Side chains at the interface between a minibinder and a DUF1569 protein

The surface that the binder covered was made mostly of loops, with hydrophobic side chains along them and a few charged ones nearby. Neighboring helices and strands added aromatic rings and a group of histidines. This surface belonged to the target, a DUF1569 domain-containing protein from Chitinophaga, and the binder was a minibinder of 93 residues.

Target sequence: MMATDFLTAPQLTVYLERLHEDTPAVWGKMNAIQMLEHLGAALQASCNTKGPQEVVTPPEKIDQYKAFLHNDQEIRRHTPSPLQGEIPPPPRAADIATAADRLLEEVNNFHTYFQQLPERQTVHHIFGLLDYNEWLLFHKKHIEHHFRQFAVL

Starting binder sequence: GLMEKVKDKILSQDYEYEGQKLTVDAEPDPENPKNIKIKIKNEDGEEENLLARVFYSEVNDDEIEANVVVIPSADMDPGEVPLEPLFTFYLKR

In silico complex, binder last:
């Protein structure tokens, strides 16, 4: 499925309807509300000039990392870093319906932000400067990863 | 400062991975004040050392978001690097 078809309210709702407040994560420490808010924060960061301004990846490796965005490889479920996801931020939404509505709003804001100025690029701290197409690829992989984490994808 | 608050947050938690307790130590990097060194030991005595950079952004007048991001080593492939912050903390100013 193309990233532009995936990152739509109709398509994401297919998965969100399977998600309940008590749906357990298959791995990690997040609950369902925390996971949805984590995804929303990533979408906001892609549109925020006050987000990361520095790239931690060595400049010579950036092309290799960007090639990962263009392939079909998943983000690994059980990353080798055992601390990943051990301390989730506290949930802010009162319920999962509110968290899901907020995520869909952030997806729409993401599309609007880049479609208003097609040449926009913003920084990802690992991948460097990403344009709209590269952010679409990232957000698709990222959302798929967490939907697999909760067994709704 | 903020880095000491980040260190304290990391050290104040209990960690578990695949049913094993983890011993975690964290220390600001003396060579780069934006970085923090993290040591992880599992119950088998295996150690992992991570270098991470801490990114700060204001949430509101009273809160700062701190994102702890693993710095890729020369030997890491994209699928092996955490592509998300290792931690996200909310700190009081």
């Amino acid at each position: 499925m193309m990233a532009t078809d995936f990152l739509t309210a109709p398509q994401l709702t297919v998965y969100l309807e399977r998600l309940h407040e008590d749906t357990p994560a298959v791995w990690g420490k997040m609950n369902a509300i925390q996971m949805l808010e984590h995804l929303g924060a990533a979408l906001q960061a892609s549109c925020n000039t006050k987000g990361p301004q520095e790239v931690v990846t060595p400049p010579e490796k950036i092309d290799q990392y960007k090639a990962f965005l263009h392939n079909d490889q998943e983000i690994r479920r059980h990353t080798p870093s055992p601390l990943q996801g051990e301390i989730p931020p506290p949930p802010r939404a009162a319920d999962i319906a509110t968290a899901a509505d907020r995520l869909l709003e952030e997806v729409n804001n993401f599309h609007t932000y880049f479609q208003q100025l097609p040449e926009r690029q913003t920084v990802h701290h690992i991948f460097g400067l990403l344009d709209y197409n590269e952010w679409l690829l990232f957000h698709k992989k990222h959302i798929e990863h967490h939907f697999r984490q909760f067994a709704v994808l | 400062g903020l880095m000491e608050k980040v260190k304290d947050k990391i050290l104040s938690q209990d960690y578990e991975y695949e049913g094993q307790k983890l011993t975690v130590d964290a220390e600001p990097d003396p060579e780069n004040p934006k970085n923090i060194k993290i040591k992880i030991k599992n119950e088998d005595g295996e150690e992992e050392n991570l270098l991470a950079r801490v990114f700060y952004s204001e949430v509101n007048d009273d809160e700062i978001e701190a994102n702890v991001v693993v710095i890729p080593s020369a030997d890491m492939d994209p699928g092996e690097v955490p592509l998300e912050p290792l931690f996200t903390f909310y700190l009081k100013r």

At the start, the binder's Gln13, Tyr15 and last strand lay along the target loop running from Pro80 to Pro90. Its middle strands met the target around Glu54 and Val56, and a long binder loop passed over the target's Tyr65 and reached the histidines. All structures and outcomes here came from computation, and none was measured in an experiment. Each trial made an edit to the best design so far, called the parent sequence, and was judged against it.

Trial 1. Gln13→His gave a predicted gain and was carried forward. In this binder loop, glutamine had rested against the target's Ile87, and histidine did the same. Elsewhere, the binder's Tyr90 lost touch with the target's Pro90. A flat ring may have suited the isoleucine better than a flexible amide did, but the contacts offered no clear explanation.

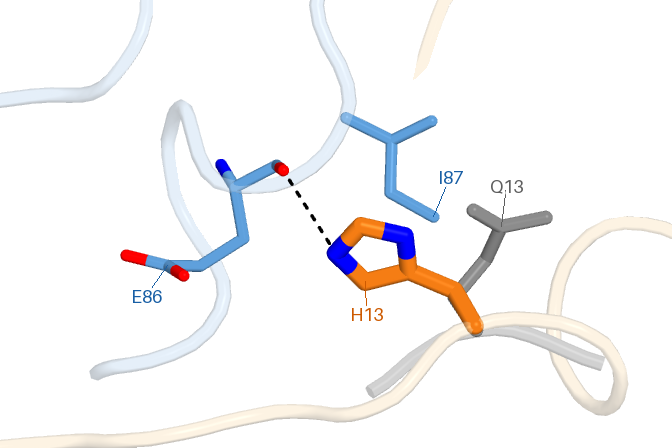
Gln13→His, with the old side chain in gray, the new one in orange, and the target's Glu86 and Ile87 in blue. Throughout, dashed lines are the polar contacts of just the one model drawn; the text follows the consensus of the predictions, so the two can differ.

Trial 2. With Val24→Phe, the design was predicted to bind worse, and valine stayed. From the binder's first strand, valine had pressed against the target's Leu83. Phenylalanine found no lasting partner on the target, and the binder shifted its position. The ring was probably too bulky for a space that a small branched side chain had fitted.

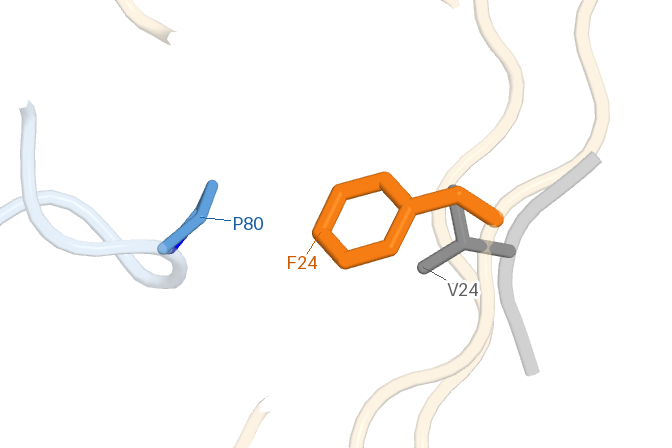
Val24→Phe near the target's Pro80, with the old binder laid onto the new pose.

Trial 3. Glu31→Asp left the prediction essentially unchanged and was not kept. Neither acid made steady contact with the target from this binder loop, although the binder's Tyr90 regained the target's Pro90. Shortening a side chain away from the interface, while keeping its charge, apparently mattered little.

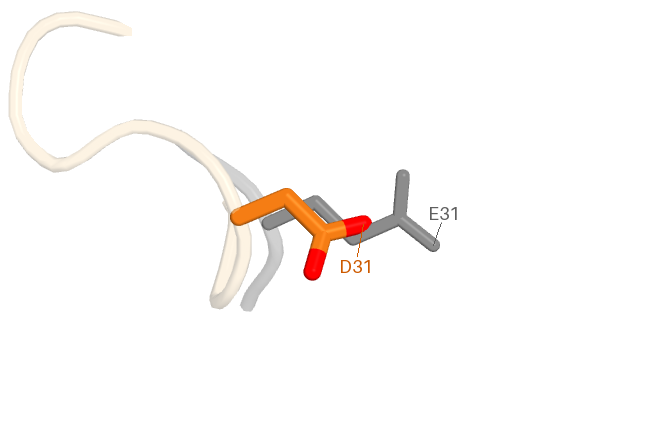
Glu31→Asp, with no target residue close enough to be drawn.

Trial 4. Phe55→Met was superior by the score and entered the parent sequence. On the binder's third strand, phenylalanine had touched the target's Glu54, Val56 and His125, whereas methionine touched only Glu54. Around it, however, the binder's Ser57 settled against the target's Lys50, its Glu65 formed a salt bridge with that lysine, and its Val69 reached the target's Val56. The binder's Pro78 lost the target's Phe68. Removing the rigid ring may have let the neighboring strands sit more snugly, so that a residue touching less of the target served the whole interface better.

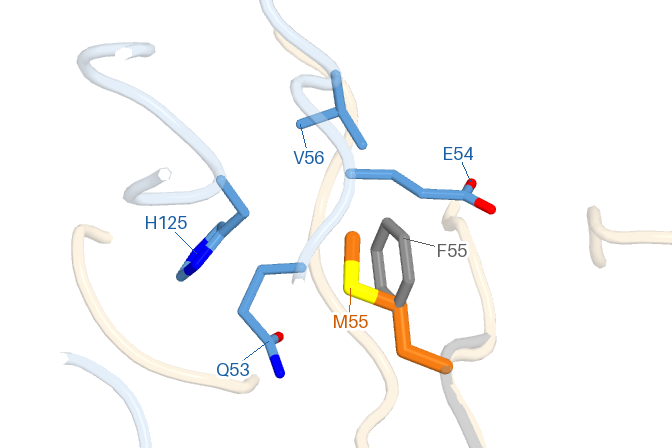
Phe55→Met beside the target's Gln53, Glu54, Val56 and His125.

Trial 5. Tyr17→Phe came out about level with the parent sequence, which kept its tyrosine. Either ring lay against the target's Pro82 from this binder loop. Aromatic faces commonly pair well with proline, and the tyrosine hydroxyl seemed to add little to that pairing.

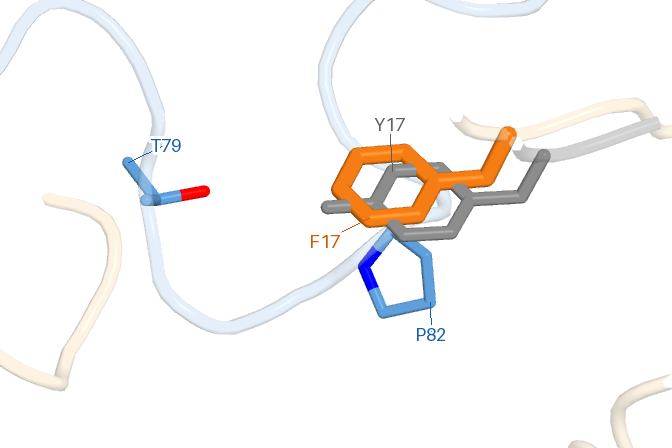
Tyr17→Phe beside the target's Thr79 and Pro82.

Trial 6. Pro78→Ile made a better predicted binder and was adopted. In the binder's long loop, proline had touched the target's Gln64 and Tyr65. Isoleucine gave up Gln64, kept Tyr65 and reached the target's Phe68 and Phe127, while the binder's Leu86 lost the target's Leu83. The likely benefit was that a branched hydrocarbon side chain covered this aromatic patch more fully than the compact proline ring had, shielding it from water.

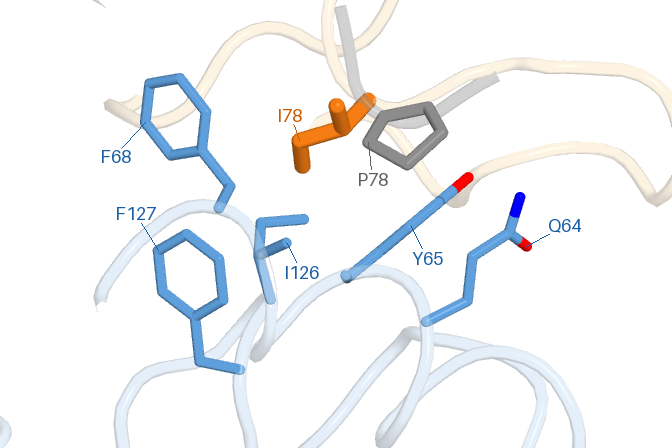
Pro78→Ile among the target's Gln64, Tyr65, Phe68, Ile126 and Phe127.

Trial 7. Glu48→Ile brought neither a predicted gain nor a loss, and it was set aside. Glutamate, on the binder's third strand, had only grazed the target's Pro82. Isoleucine made fuller contact, but the binder's Leu22 came away from the same proline. One hydrophobic contact seemed simply to have replaced another.

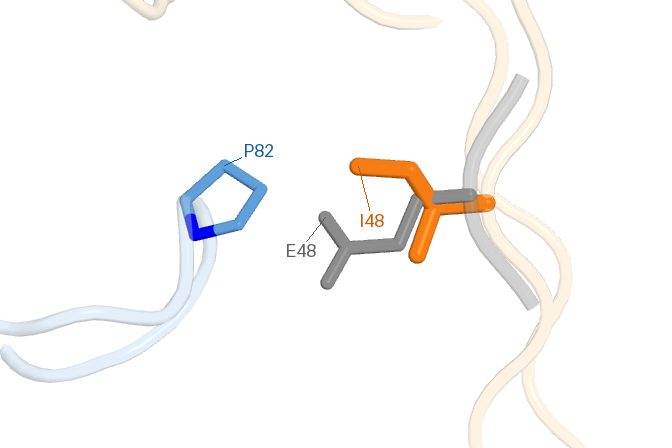
Glu48→Ile next to the target's Pro82.

Trial 8. After Glu63→Tyr, the design was predicted to bind about as well as before, so glutamate remained. On the binder's fourth strand, it had formed a salt bridge with the target's Arg92, while tyrosine held no stable contact. That bridge appeared to contribute little, as is often the case when water competes for both charges.

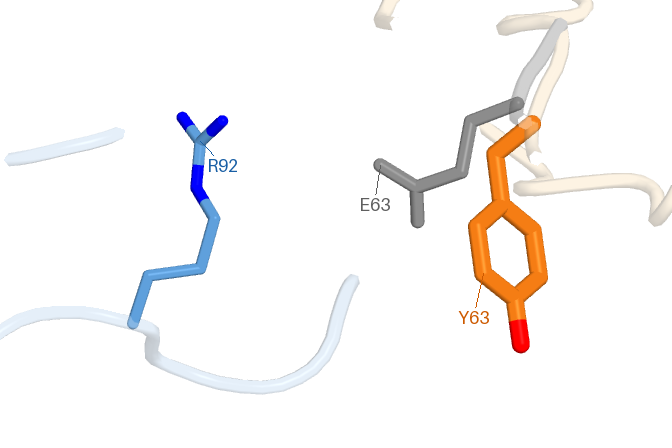
Glu63→Tyr near the target's Arg92.

Trial 9. Glu84→Leu was inferior by the score and was dropped. From the binder's long loop, glutamate had hydrogen-bonded to the target's His38, Gln84, His142 and His146, and had also leaned on His38. Leucine offered only a backbone hydrogen bond to Gln84 and a packing contact with His142. A hydrogen bond that the parent sequence by then made from His13 to the backbone of the target's Glu86 also disappeared. This polar site evidently favored a carboxylate, which could accept hydrogen bonds as a hydrocarbon side chain could not.

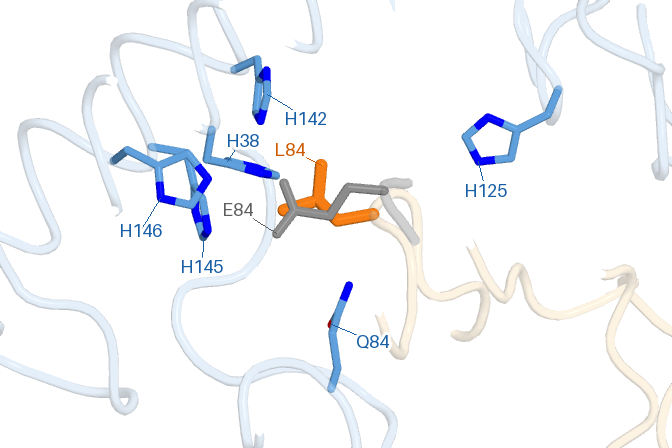
Glu84→Leu among the target's His38, Gln84, His125, His142, His145 and His146.

Trial 10. Ile78→Val was equivalent by the score, and isoleucine stayed in the binder's loop. Valine touched the same target rings, Tyr65, Phe68 and Phe127. The binder's Pro82 and Leu86 picked up the target's Gln84 and Leu83, respectively, while its Val81 lost the target's Ile126. Reaching the aromatic patch with a branched hydrophobic residue seemed more important than a difference of one carbon.

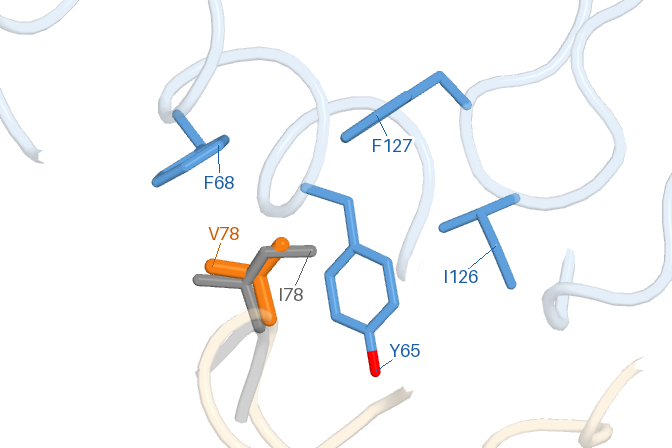
Ile78→Val among the target's Tyr65, Phe68, Ile126 and Phe127.

Trial 11. Met55→Ile made no real difference to predicted binding and was not carried forward. Both side chains rested on the target's Glu54 from the binder's third strand. The binder's Pro72 gained contact with the target's Pro58, and its Glu84 with the target's His142, to no evident benefit. The tie suggested that the earlier predicted gain here owed more to removing phenylalanine than to anything particular to methionine.

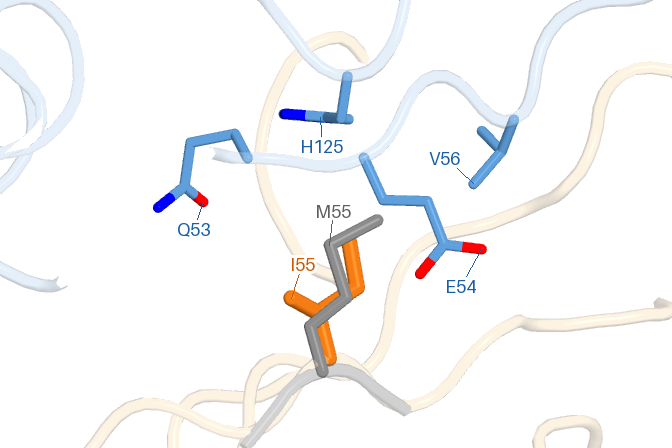
Met55→Ile beside the target's Gln53, Glu54, Val56 and His125.

Trial 12. Arg53→Lys produced a comparable predicted binder, and the parent sequence kept arginine. On the binder's third strand, arginine had formed a salt bridge with the target's Glu54 and lain against the target's Val56. Lysine preserved the charge and the Val56 contact but lost the bridge. That pairing seemed dispensable, perhaps because the binder's Lys34 also paired with Glu54.

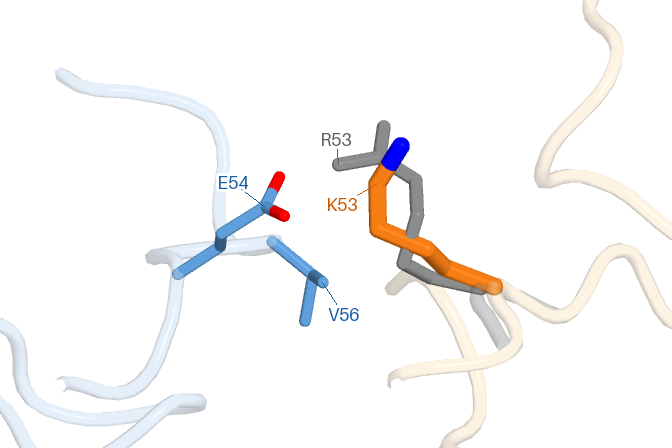
Arg53→Lys beside the target's Glu54 and Val56.

Trial 13. Pro72→Leu caused a large predicted loss and was rejected. In the binder's long loop, proline had nestled among the target's Val56, Thr57, Tyr65 and Ile126. Leucine kept only Thr57 and Ile126, and the binder moved on the target. Its Met55 gained the target's His125, but its His13 lost both the target's Ile87 and the hydrogen bond to the target's Glu86 backbone, and its Tyr15 also left Glu86. Proline probably supplied both a compact fit and a restrained backbone, and replacing it disturbed other parts of the interface.

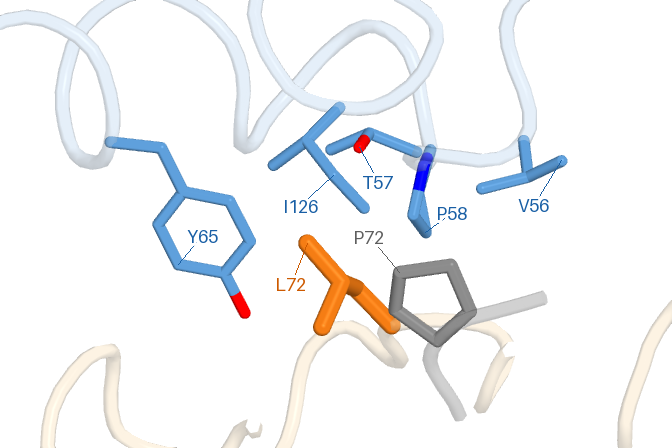
Pro72→Leu among the target's Val56, Thr57, Pro58, Tyr65 and Ile126.

Trial 14. Pro72→Trp yielded a poorer predicted binder, so proline was retained. Tryptophan left all of proline's partners and lay against the target's Pro80. The binder's His13 lost its hydrogen bond to the target's Glu86, and its Met76 lost a backbone hydrogen bond to the target's Lys61. In return, the binder's Pro85 made a backbone hydrogen bond to the target's Gln84, and its Glu84 and Leu86 packed against the target's His142 and Leu83, respectively. These additions may explain why the predicted loss was smaller than with leucine, though neither larger residue reproduced proline's fit.

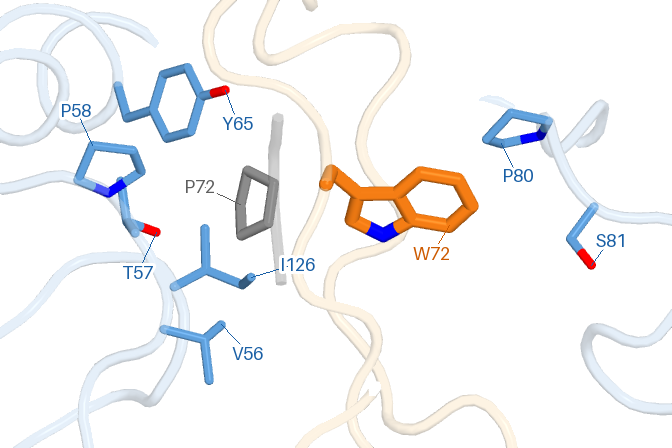
Pro72→Trp with the target's Val56, Thr57, Tyr65, Pro80 and Ile126.

Trial 15. The design with Tyr15→Lys was predicted to bind worse, and the edit was discarded. From its binder loop, tyrosine had spanned the target's Leu83, Glu86 and Ile87. Lysine touched only Leu83 and formed no salt bridge with Glu86, whose backbone also lost its hydrogen bond from the binder's His13. The binder's Ser57 gained a hydrogen bond to the backbone of the target's Lys50, and its Leu86 met the target's Leu83, but these did not compensate. A broad ring seemed to cover this stretch better than a thin, charged chain.

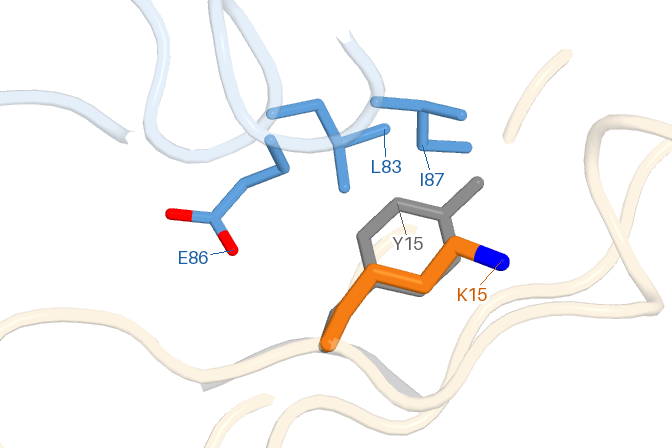
Tyr15→Lys beside the target's Leu83, Glu86 and Ile87.

The best design overall was the one reached in trial 6, carrying Gln13→His + Phe55→Met + Pro78→Ile. It was far superior to the start by the score, and its interface was modelled with confidence.

Final binder sequence: GLMEKVKDKILSHDYEYEGQKLTVDAEPDPENPKNIKIKIKNEDGEEENLLARVMYSEVNDDEIEANVVVIPSADMDIGEVPLEPLFTFYLKR

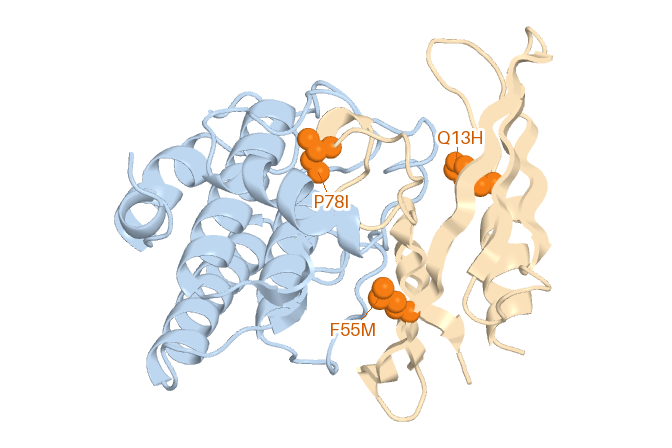
The whole final complex, with the target in pale blue, the binder in pale orange, and the side chains that differed from the start as orange spheres.

Taken together, the predictions favored a binder whose long loop matched each part of the target it crossed. That meant proline at position 72 between the target's Val56 and Tyr65, isoleucine or valine at 78 on the aromatic patch, and glutamate at 84 among the histidines. Along the target loop bearing Leu83 and Ile87, they favored histidine at binder position 13, tyrosine at 15 and the small valine at 24. At binder position 55, methionine or isoleucine was preferred to phenylalanine.

The predictions were indifferent to the edits tried at binder positions 17, 31, 48, 53 and 63, even where a salt bridge was lost. What they advised against was extra bulk at 24 or 72, a hydrocarbon side chain facing the histidines, and a charged chain in place of the ring at 15.